Q: Which surface of the target, a flowering-plant ferredoxin, does this 91-residue minibinder cover?

Target: MTVYKVKKLIGPEGQEHELDAADDTYILDAAETAGVELPYSCRAGACYTCAGLTVSGTGNVDQSDGSFLDDSQMAEGYVLTCISYPRSDCIIHTHKEGDLY

Starting design: DKALNDLRNFAYNIRLLLDGMKPVKFTKKILIETHHSIAKIMGSQKSSKKSRRLKIKFFKSIMKIMKEGLKNGESFEDVKNKVFREIYKVQ

The two are predicted to dock like this:
Amino acid sequence: MTVYKVKKLIGPEGQEHELDAADDTYILDAAETAGVELPYSCRAGACYTCAGLTVSGTGNVDQSDGSFLDDSQMAEGYVLTCISYPRSDCIIHTHKEGDLY
Amino acid sequence: DKALNDLRNFAYNIRLLLDGMKPVKFTKKILIETHHSIAKIMGSQKSSKKSRRLKIKFFKSIMKIMKEGLKNGESFEDVKNKVFREIYKVQ
Repeated sequence: MTVYKVKKLIGPEGQEHELDAADDTYILDAAETAGVELPYSCRAGACYTCAGLTVSGTGNVDQSDGSFLDDSQMAEGYVLTCISYPRSDCIIHTHKEGDLY
Repeated sequence: DKALNDLRNFAYNIRLLLDGMKPVKFTKKILIETHHSIAKIMGSQKSSKKSRRLKIKFFKSIMKIMKEGLKNGESFEDVKNKVFREIYKVQ
């Protein structure tokens, strides 16, 4: 088990939170454990409610458990936090559902 | 196979959802609402990783049909019938 640092930016207010996330824990679940409230709905990778965007040049995740994101969206750095395991330290802009519709 | 049975049940529930929808006009709002409604169905069920991957793949194909239909000016009924043909294939 490897523990990574997940730093998040929230909305236009730019608030930052830092938390530890084990590589076997979904980022959304790690945020909840740390008391950081993030948006979600299906928690099954089937919608964009929990979507975040990794900062360019940071953040690897594994969302192979099933993600509605296209390959191009993943290549741009989008992640569904509800089904994404961290694979590096990462910086994620949260509340990105609106980018994906 | 348990994963295939889960997929069949998921597809059946999509059919019920779409049969119950009576939009006056097929719009992007209806497309987004449909996406959210189907995602809620999927989120209400526990699924193995294999079952989830199968459901996501099927769900993507359905939404591609609906999105293309909207772009091409197809009616909701025409798009629904195309989706029903895909649902039939997994039954």

A: Mostly loops. The binder's second and third helices lie across the target's Ala44 to Tyr48 and Ser64 to Leu69, and reach its Glu97 and Tyr101. All structures and outcomes here are computed, not measured. Each design is compared with the reference, the best design so far, beginning with the starting sequence.

Q: What does p.Ile32Lys/p.Arg52Lys do to the binder?

A: It is predicted to weaken binding. Lys32 still rests on the target's Tyr101, but Lys52 hydrogen-bonds to the backbone of the target's Ala44, where arginine reached that of Asp65. The binder's Lys49 also loses its salt bridge to Asp65, so a looser hold on that acidic loop may be the cost.

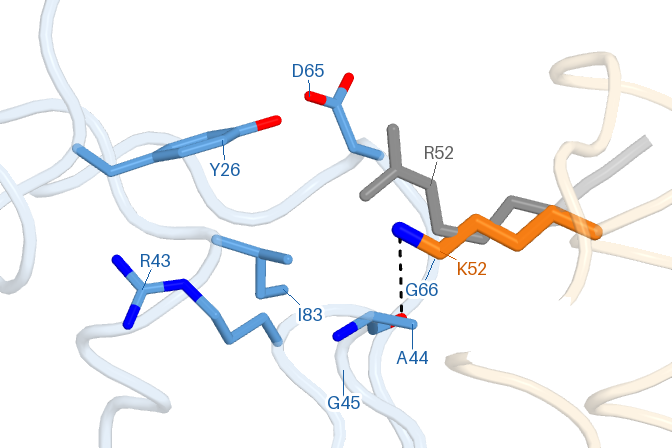
The p.Arg52Lys edit near the target's Ala44 and Asp65, with the old side chain gray, the new one orange and target residues blue. These views use one predicted model apiece and draw its polar contacts as dashes; the text follows the consensus of the predictions, so the two can differ.

Q: And p.Ala3Glu/p.Met42Val?

A: This design is more likely to bind, by the model, and becomes the reference. Position 3, in the first helix, has no steady target contact. Valine at 42, in the second, keeps methionine's contact with the target's Ala46 and gives up Ala44. A compact side chain may suit this loop, though the edits are not separated.

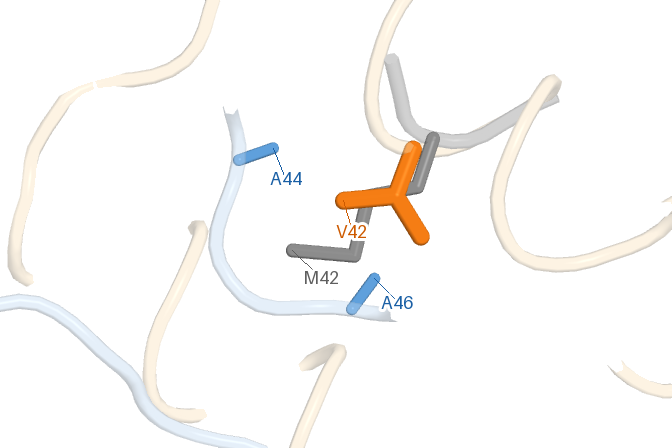
The p.Met42Val edit beside the target's Ala44 and Ala46.

Q: How does p.Ala39Met/p.Val42Glu/p.Lys60Ala fare?

A: Predicted binding weakens sharply, and no reliable arrangement of the complex emerges. In the reference, Ala39 and Val42 sit against the target's Ala46, while Lys60 hydrogen-bonds to the backbone of its Ser67 and Leu69. Added bulk, a charge beside a nonpolar contact and lost hydrogen bonds could each contribute.

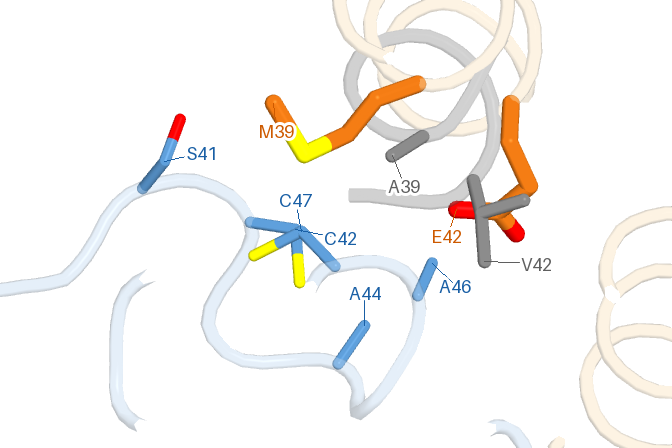
The p.Ala39Met/p.Val42Glu edits with the target's Cys42, Ala44, Ala46 and Cys47.

Q: What about p.Ile32Lys/p.His36Phe?

A: The model makes this design less likely to bind. Lys32 keeps touching the target's Tyr101. His36 hydrogen-bonds to the target's Glu97 and Tyr101 in the reference, whereas phenylalanine has no polar group and leans on the target's Ser41 instead. Losing those bonds is a plausible cause.

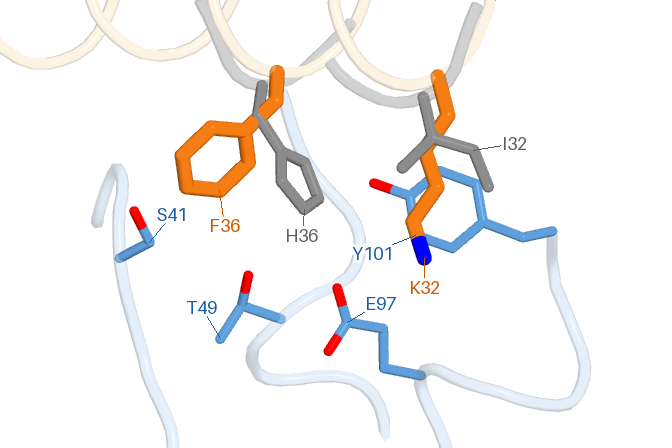
The p.Ile32Lys/p.His36Phe edits with the target's Ser41, Glu97 and Tyr101.

Q: What happens with p.Ala39Met/p.Gly43Val?

A: Binding is predicted to be much weaker. Both larger side chains press on the target's Cys42, and Met39 lacks alanine's contact with Cys47. Elsewhere, the binder's Val42 leaves the target's Ala46, and its His36 leaves Glu97. The added bulk probably props the second helix away from the loop.

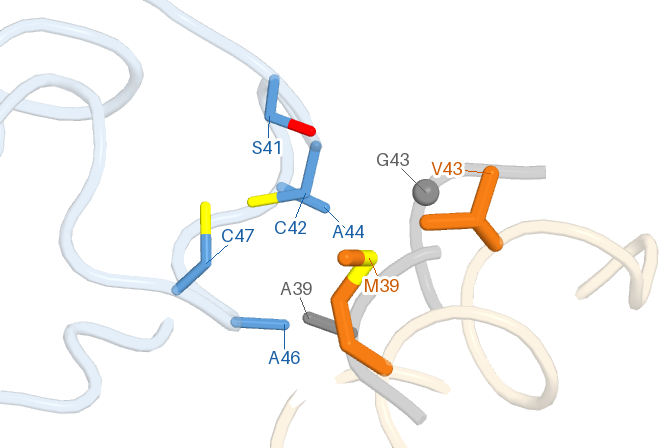
The p.Ala39Met/p.Gly43Val edits facing the target's Cys42, Ala46 and Cys47.

Q: And p.Ala39Trp/p.Ile56Phe?

A: It is far less likely to bind, by the model, which cannot place it with confidence. Ala39 had fitted against the target's Ala46 and Cys47, and Ile56, in the third helix, against Gly45, Ala46, Gly66 and Phe68. With backbone so close, there is probably too little room for one or both rings.

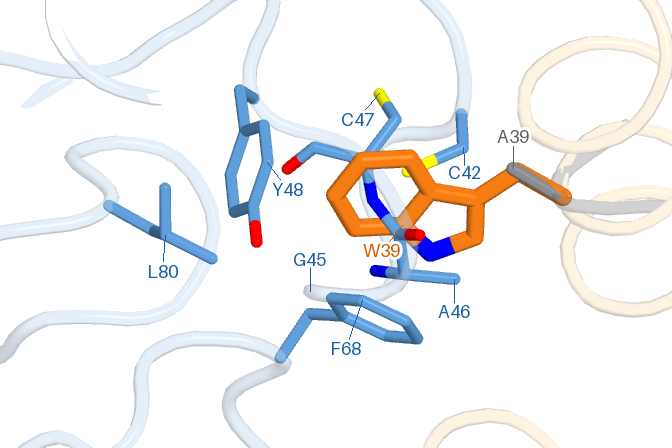
The p.Ala39Trp edit, laid onto the reference's pose, with the target's Cys42, Ala46 and Cys47.

Q: What comes of p.Met63Phe/p.Lys80Arg?

A: The pair is predicted to strengthen binding and is carried forward. Methionine at 63 touched only the target's Phe68, while phenylalanine also reaches Tyr101. Position 80, in the fourth helix, makes no steady target contact. Packing among aromatic rings is the likelier explanation, though neither edit appears alone.

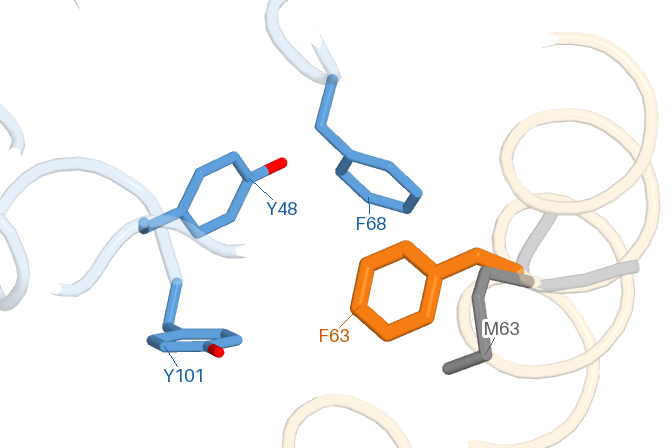
The p.Met63Phe edit among the target's Tyr48, Phe68 and Tyr101.

Q: How about p.Val42Ala/p.Arg52Lys?

A: Weaker binding is predicted. Ala42 only grazes the target's Ala46, which valine rested on, and Lys52 only grazes the target's Ala44, which arginine rested on. Both replacements are smaller and seem to leave the loop less well covered.

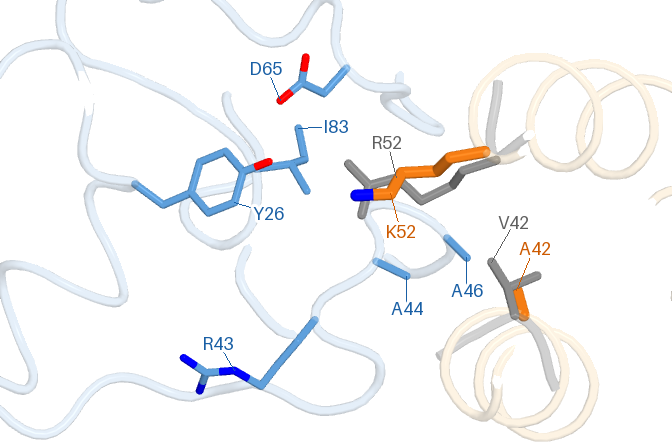
The p.Val42Ala/p.Arg52Lys edits near the target's Ala44, Ala46 and Asp65.

Q: What does p.His35Gln/p.His36Lys/p.Arg53Lys do?

A: It is predicted to weaken binding greatly. Gln35 keeps histidine's hydrogen bonds to the target's Ala46 backbone and Tyr101, but no longer packs against Tyr48 or Tyr101. Lys36 trades hydrogen bonds to the target's Glu97 and Tyr101 for a Glu97 salt bridge, while Lys53 loses arginine's salt bridge to the target's Asp65. Any of these could matter, including the missing ring at 35.

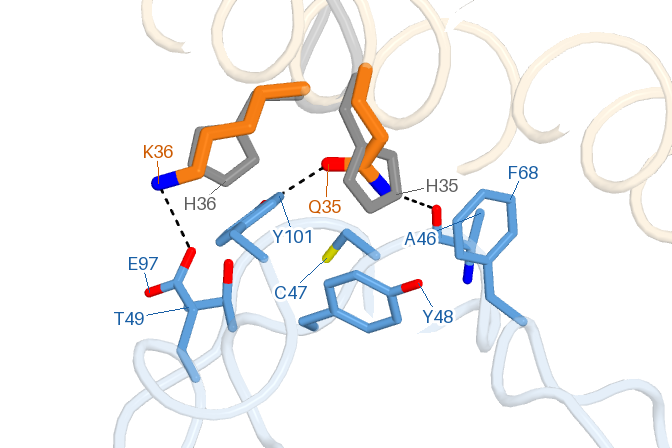
The p.His35Gln/p.His36Lys edits with the target's Ala46, Tyr48, Glu97 and Tyr101.

Q: And p.Lys28Met/p.Lys40Leu/p.Phe63Tyr?

A: By the model, this design is more likely to bind, so it is the new reference. Met28 and Tyr63 both lose contact with the target's Tyr101, though Tyr63 stays on Phe68. Leu40 just brushes the target's Ser41 and Cys42, and the binder's Ala39 now meets that cysteine. These contacts do not readily explain the gain.

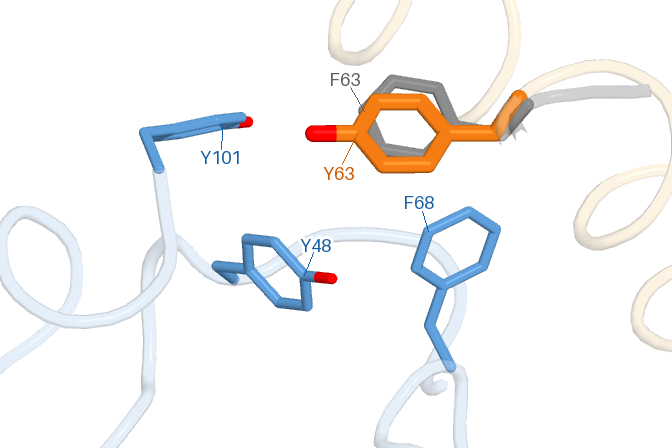
The p.Phe63Tyr edit with the target's Tyr48, Phe68 and Tyr101.

Q: What follows from p.Val42Met/p.Gly43Ala/p.Tyr63Phe?

A: Predicted binding weakens, although Phe63 regains the target's Tyr101. Met42 scarcely reaches the target's Ala46, and Ala43 presses on the target's Cys42, which glycine only skimmed. The binder's Ala39 loses that cysteine and its Ile56 loses Ala46, suggesting that extra bulk unsettles the fit.

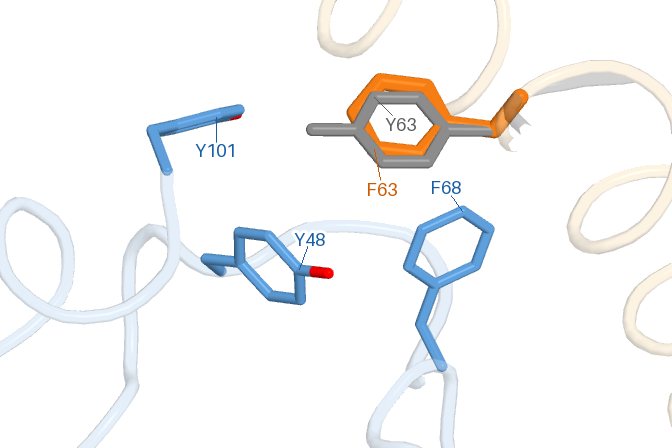
The p.Tyr63Phe edit beside the target's Tyr48, Phe68 and Tyr101.

Q: How does p.Arg52Tyr/p.Ile56Leu/p.Phe59Leu turn out?

A: It is less likely to bind, by the model. Tyr52 adds a hydrogen bond to the target's Ala44 backbone, Leu56 exchanges the target's Gly45 for Ser67, and Leu59 keeps phenylalanine's partners, Ala46 and Phe68. However, the binder's Lys60 loses its bond to the target's Leu69 backbone. The reshaped third helix may sit less snugly, but the contacts give no clear cause.

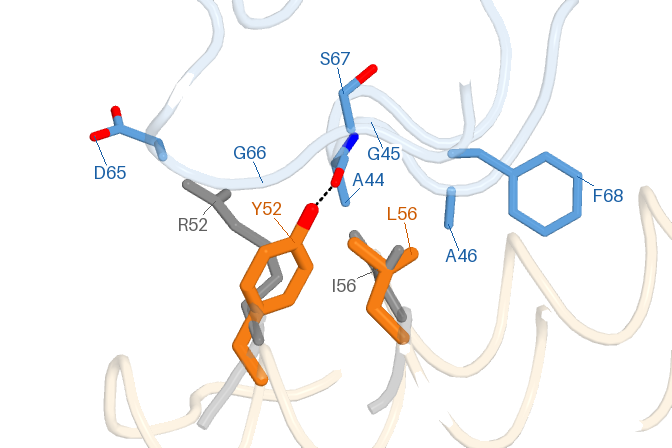
The p.Arg52Tyr/p.Ile56Leu edits with the target's Ala44, Gly45, Gly66 and Phe68.

Q: What about p.His35Lys/p.Lys49Asn?

A: These edits are predicted to weaken binding. Lys35 keeps the hydrogen bond to the target's Ala46 backbone but loses Cys47 and Tyr101. Asn49 offers the target's Asp65 a neutral hydrogen bond in place of a salt bridge. Either the flat ring or the charge pairing may be missed.

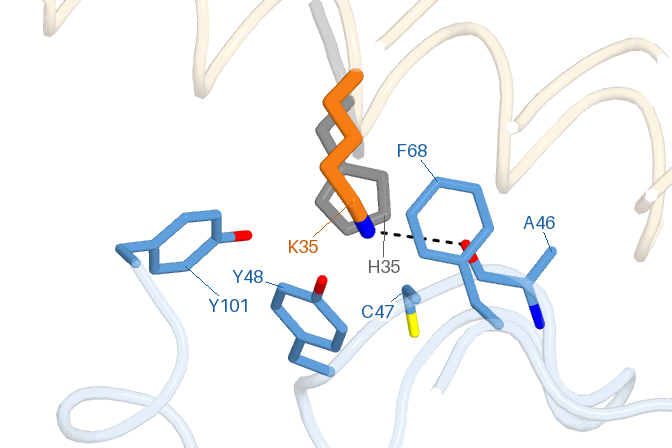
The p.His35Lys edit with the target's Ala46, Cys47, Tyr48 and Tyr101.

Q: And p.Val42Met/p.Lys55Leu?

A: Binding is predicted to weaken. Met42 touches the target's Ala46 as valine does, and position 55 has no steady target contact either way. The binder's Arg52 leaves the target's Ala44, while its Arg53 gains a salt bridge to Asp65. The contacts settle little, though the result fits a preference for valine at 42.

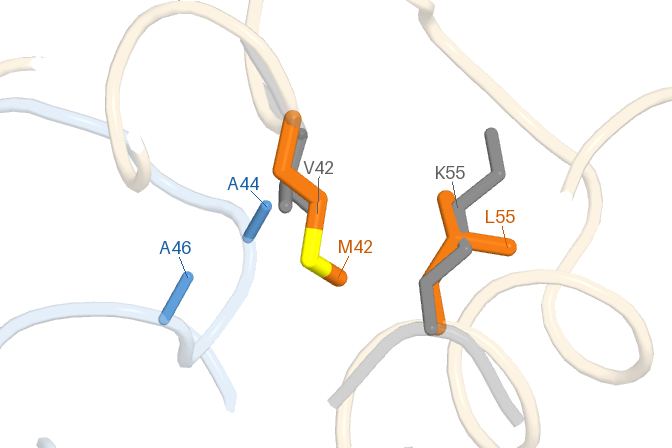
The p.Val42Met/p.Lys55Leu edits with the target's Ala44 and Ala46.

Q: What does p.Ile32Arg/p.His36Lys change?

A: Predicted binding stays about the same, and the reference stands. Arg32 lies against the target's Tyr101 as isoleucine does, and Lys36 replaces histidine's hydrogen bond to the target's Glu97 with a salt bridge. Unlike phenylalanine, lysine still gives that acid a partner.

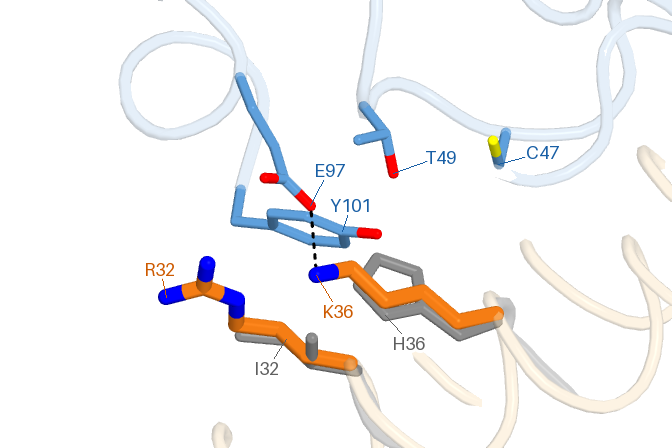
The p.Ile32Arg/p.His36Lys edits near the target's Glu97 and Tyr101.

Q: How does p.His35Ile/p.Arg52Met/p.Lys60Phe do?

A: It is much less likely to bind, by the model, and has no dependable placement on the target. The edits remove the hydrogen bonds from His35 to the target's Ala46 and Tyr101, and from Lys60 to its Ser67 and Leu69, along with the charge at 52. Nonpolar side chains cannot supply those bonds, which probably matters.

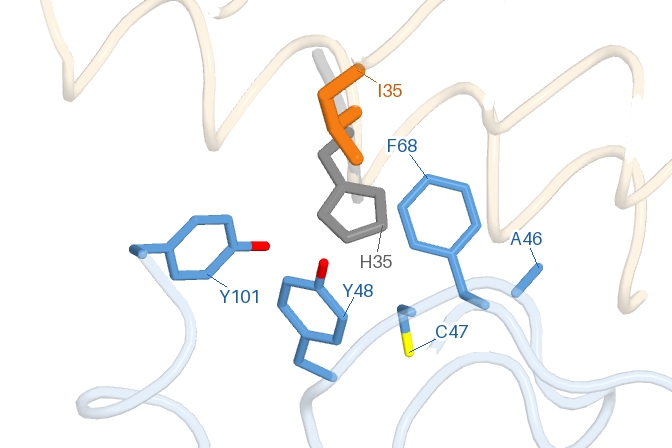
The p.His35Ile edit, laid onto the reference's pose, with the target's Ala46, Tyr48, Phe68 and Tyr101.

Q: And p.Arg52Met/p.Lys60Glu?

A: A large weakening of binding is predicted. Met52 retains arginine's contact with the target's Ala44. Glu60 still touches the target's Phe68, but cannot donate hydrogen bonds to the Ser67 and Leu69 backbone, and brings negative charge near the target's Asp70. That makes position 60 the stronger suspect, though 52 also loses its charge.

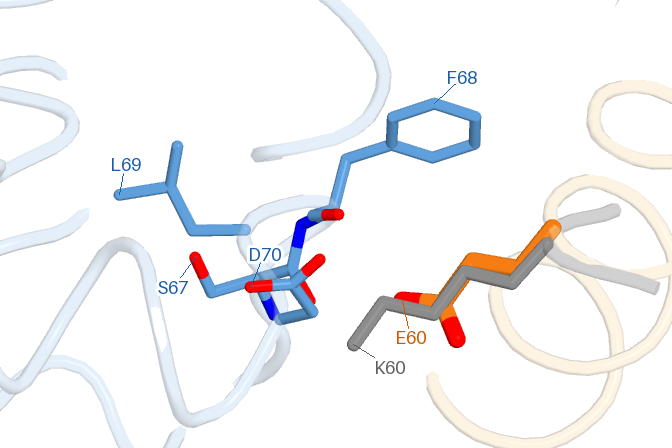
The p.Lys60Glu edit with the target's Ser67, Phe68, Leu69 and Asp70.

Q: What about p.Asn13Gln/p.His36Lys/p.Arg53Lys?

A: It is about as likely to bind as the reference, by the model, and is not kept. Position 13 has no steady target contact. Lys36 again pairs with the target's Glu97, and Lys53 stays on its Asp65 while adding a bond to the Ser64 backbone. Tolerance of both lysines points to p.His35Gln as the main cost when they accompanied it, although the reference differed then.

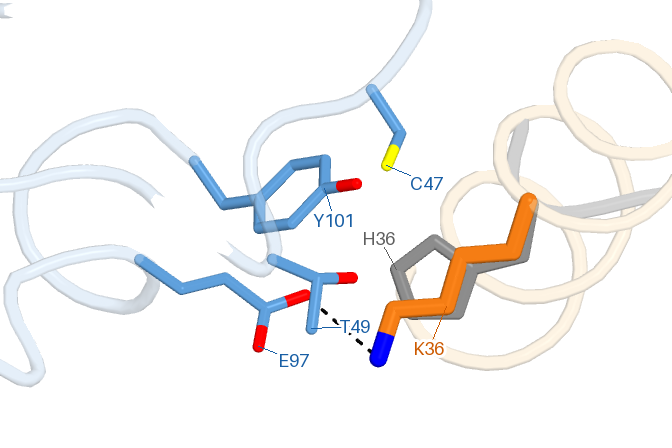
The p.His36Lys edit with the target's Thr49, Glu97 and Tyr101.

Q: Which design is best overall?

A: The one carrying p.Ala3Glu/p.Lys28Met/p.Lys40Leu/p.Met42Val/p.Met63Tyr/p.Lys80Arg relative to the start. It is predicted to bind far more strongly than the starting design, with a confidently modelled interface.

Final design: DKELNDLRNFAYNIRLLLDGMKPVKFTMKILIETHHSIALIVGSQKSSKKSRRLKIKFFKSIYKIMKEGLKNGESFEDVRNKVFREIYKVQ

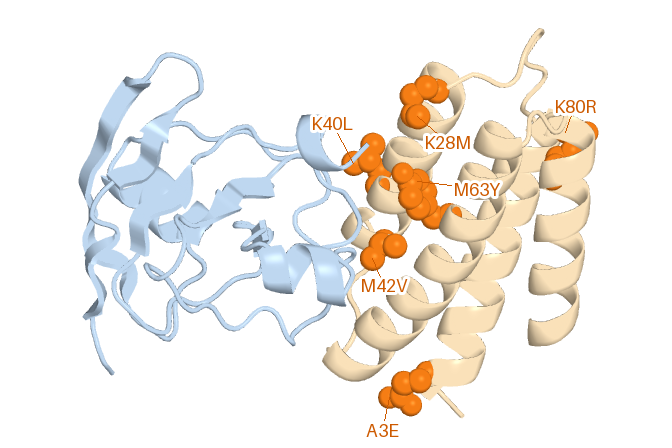
The whole final complex, with the target pale blue, the binder pale orange and side chains that differ from the start as orange spheres.

Q: So what does this target want from a binder?

A: The predictions favor a close fit around the target's Cys42 to Cys47 loop, with small residues at binder positions 39 and 43, valine at 42 and isoleucine at 56. They favor aromatic residues at 59 and 63 against the target's Phe68, and His35, which combines ring packing with hydrogen bonds.

On the polar side, they favor Lys60 for the backbone of the target's Ser67 and Leu69, Lys49 for its Asp65, arginine at 52, arginine or lysine at 53, and histidine or lysine at 36 for its Glu97. Since the edits come in groups, these preferences are inferences. The changes to avoid, by the model, are bulk at 39 or 43, a nonpolar residue at 36, and any loss of His35 or Lys60.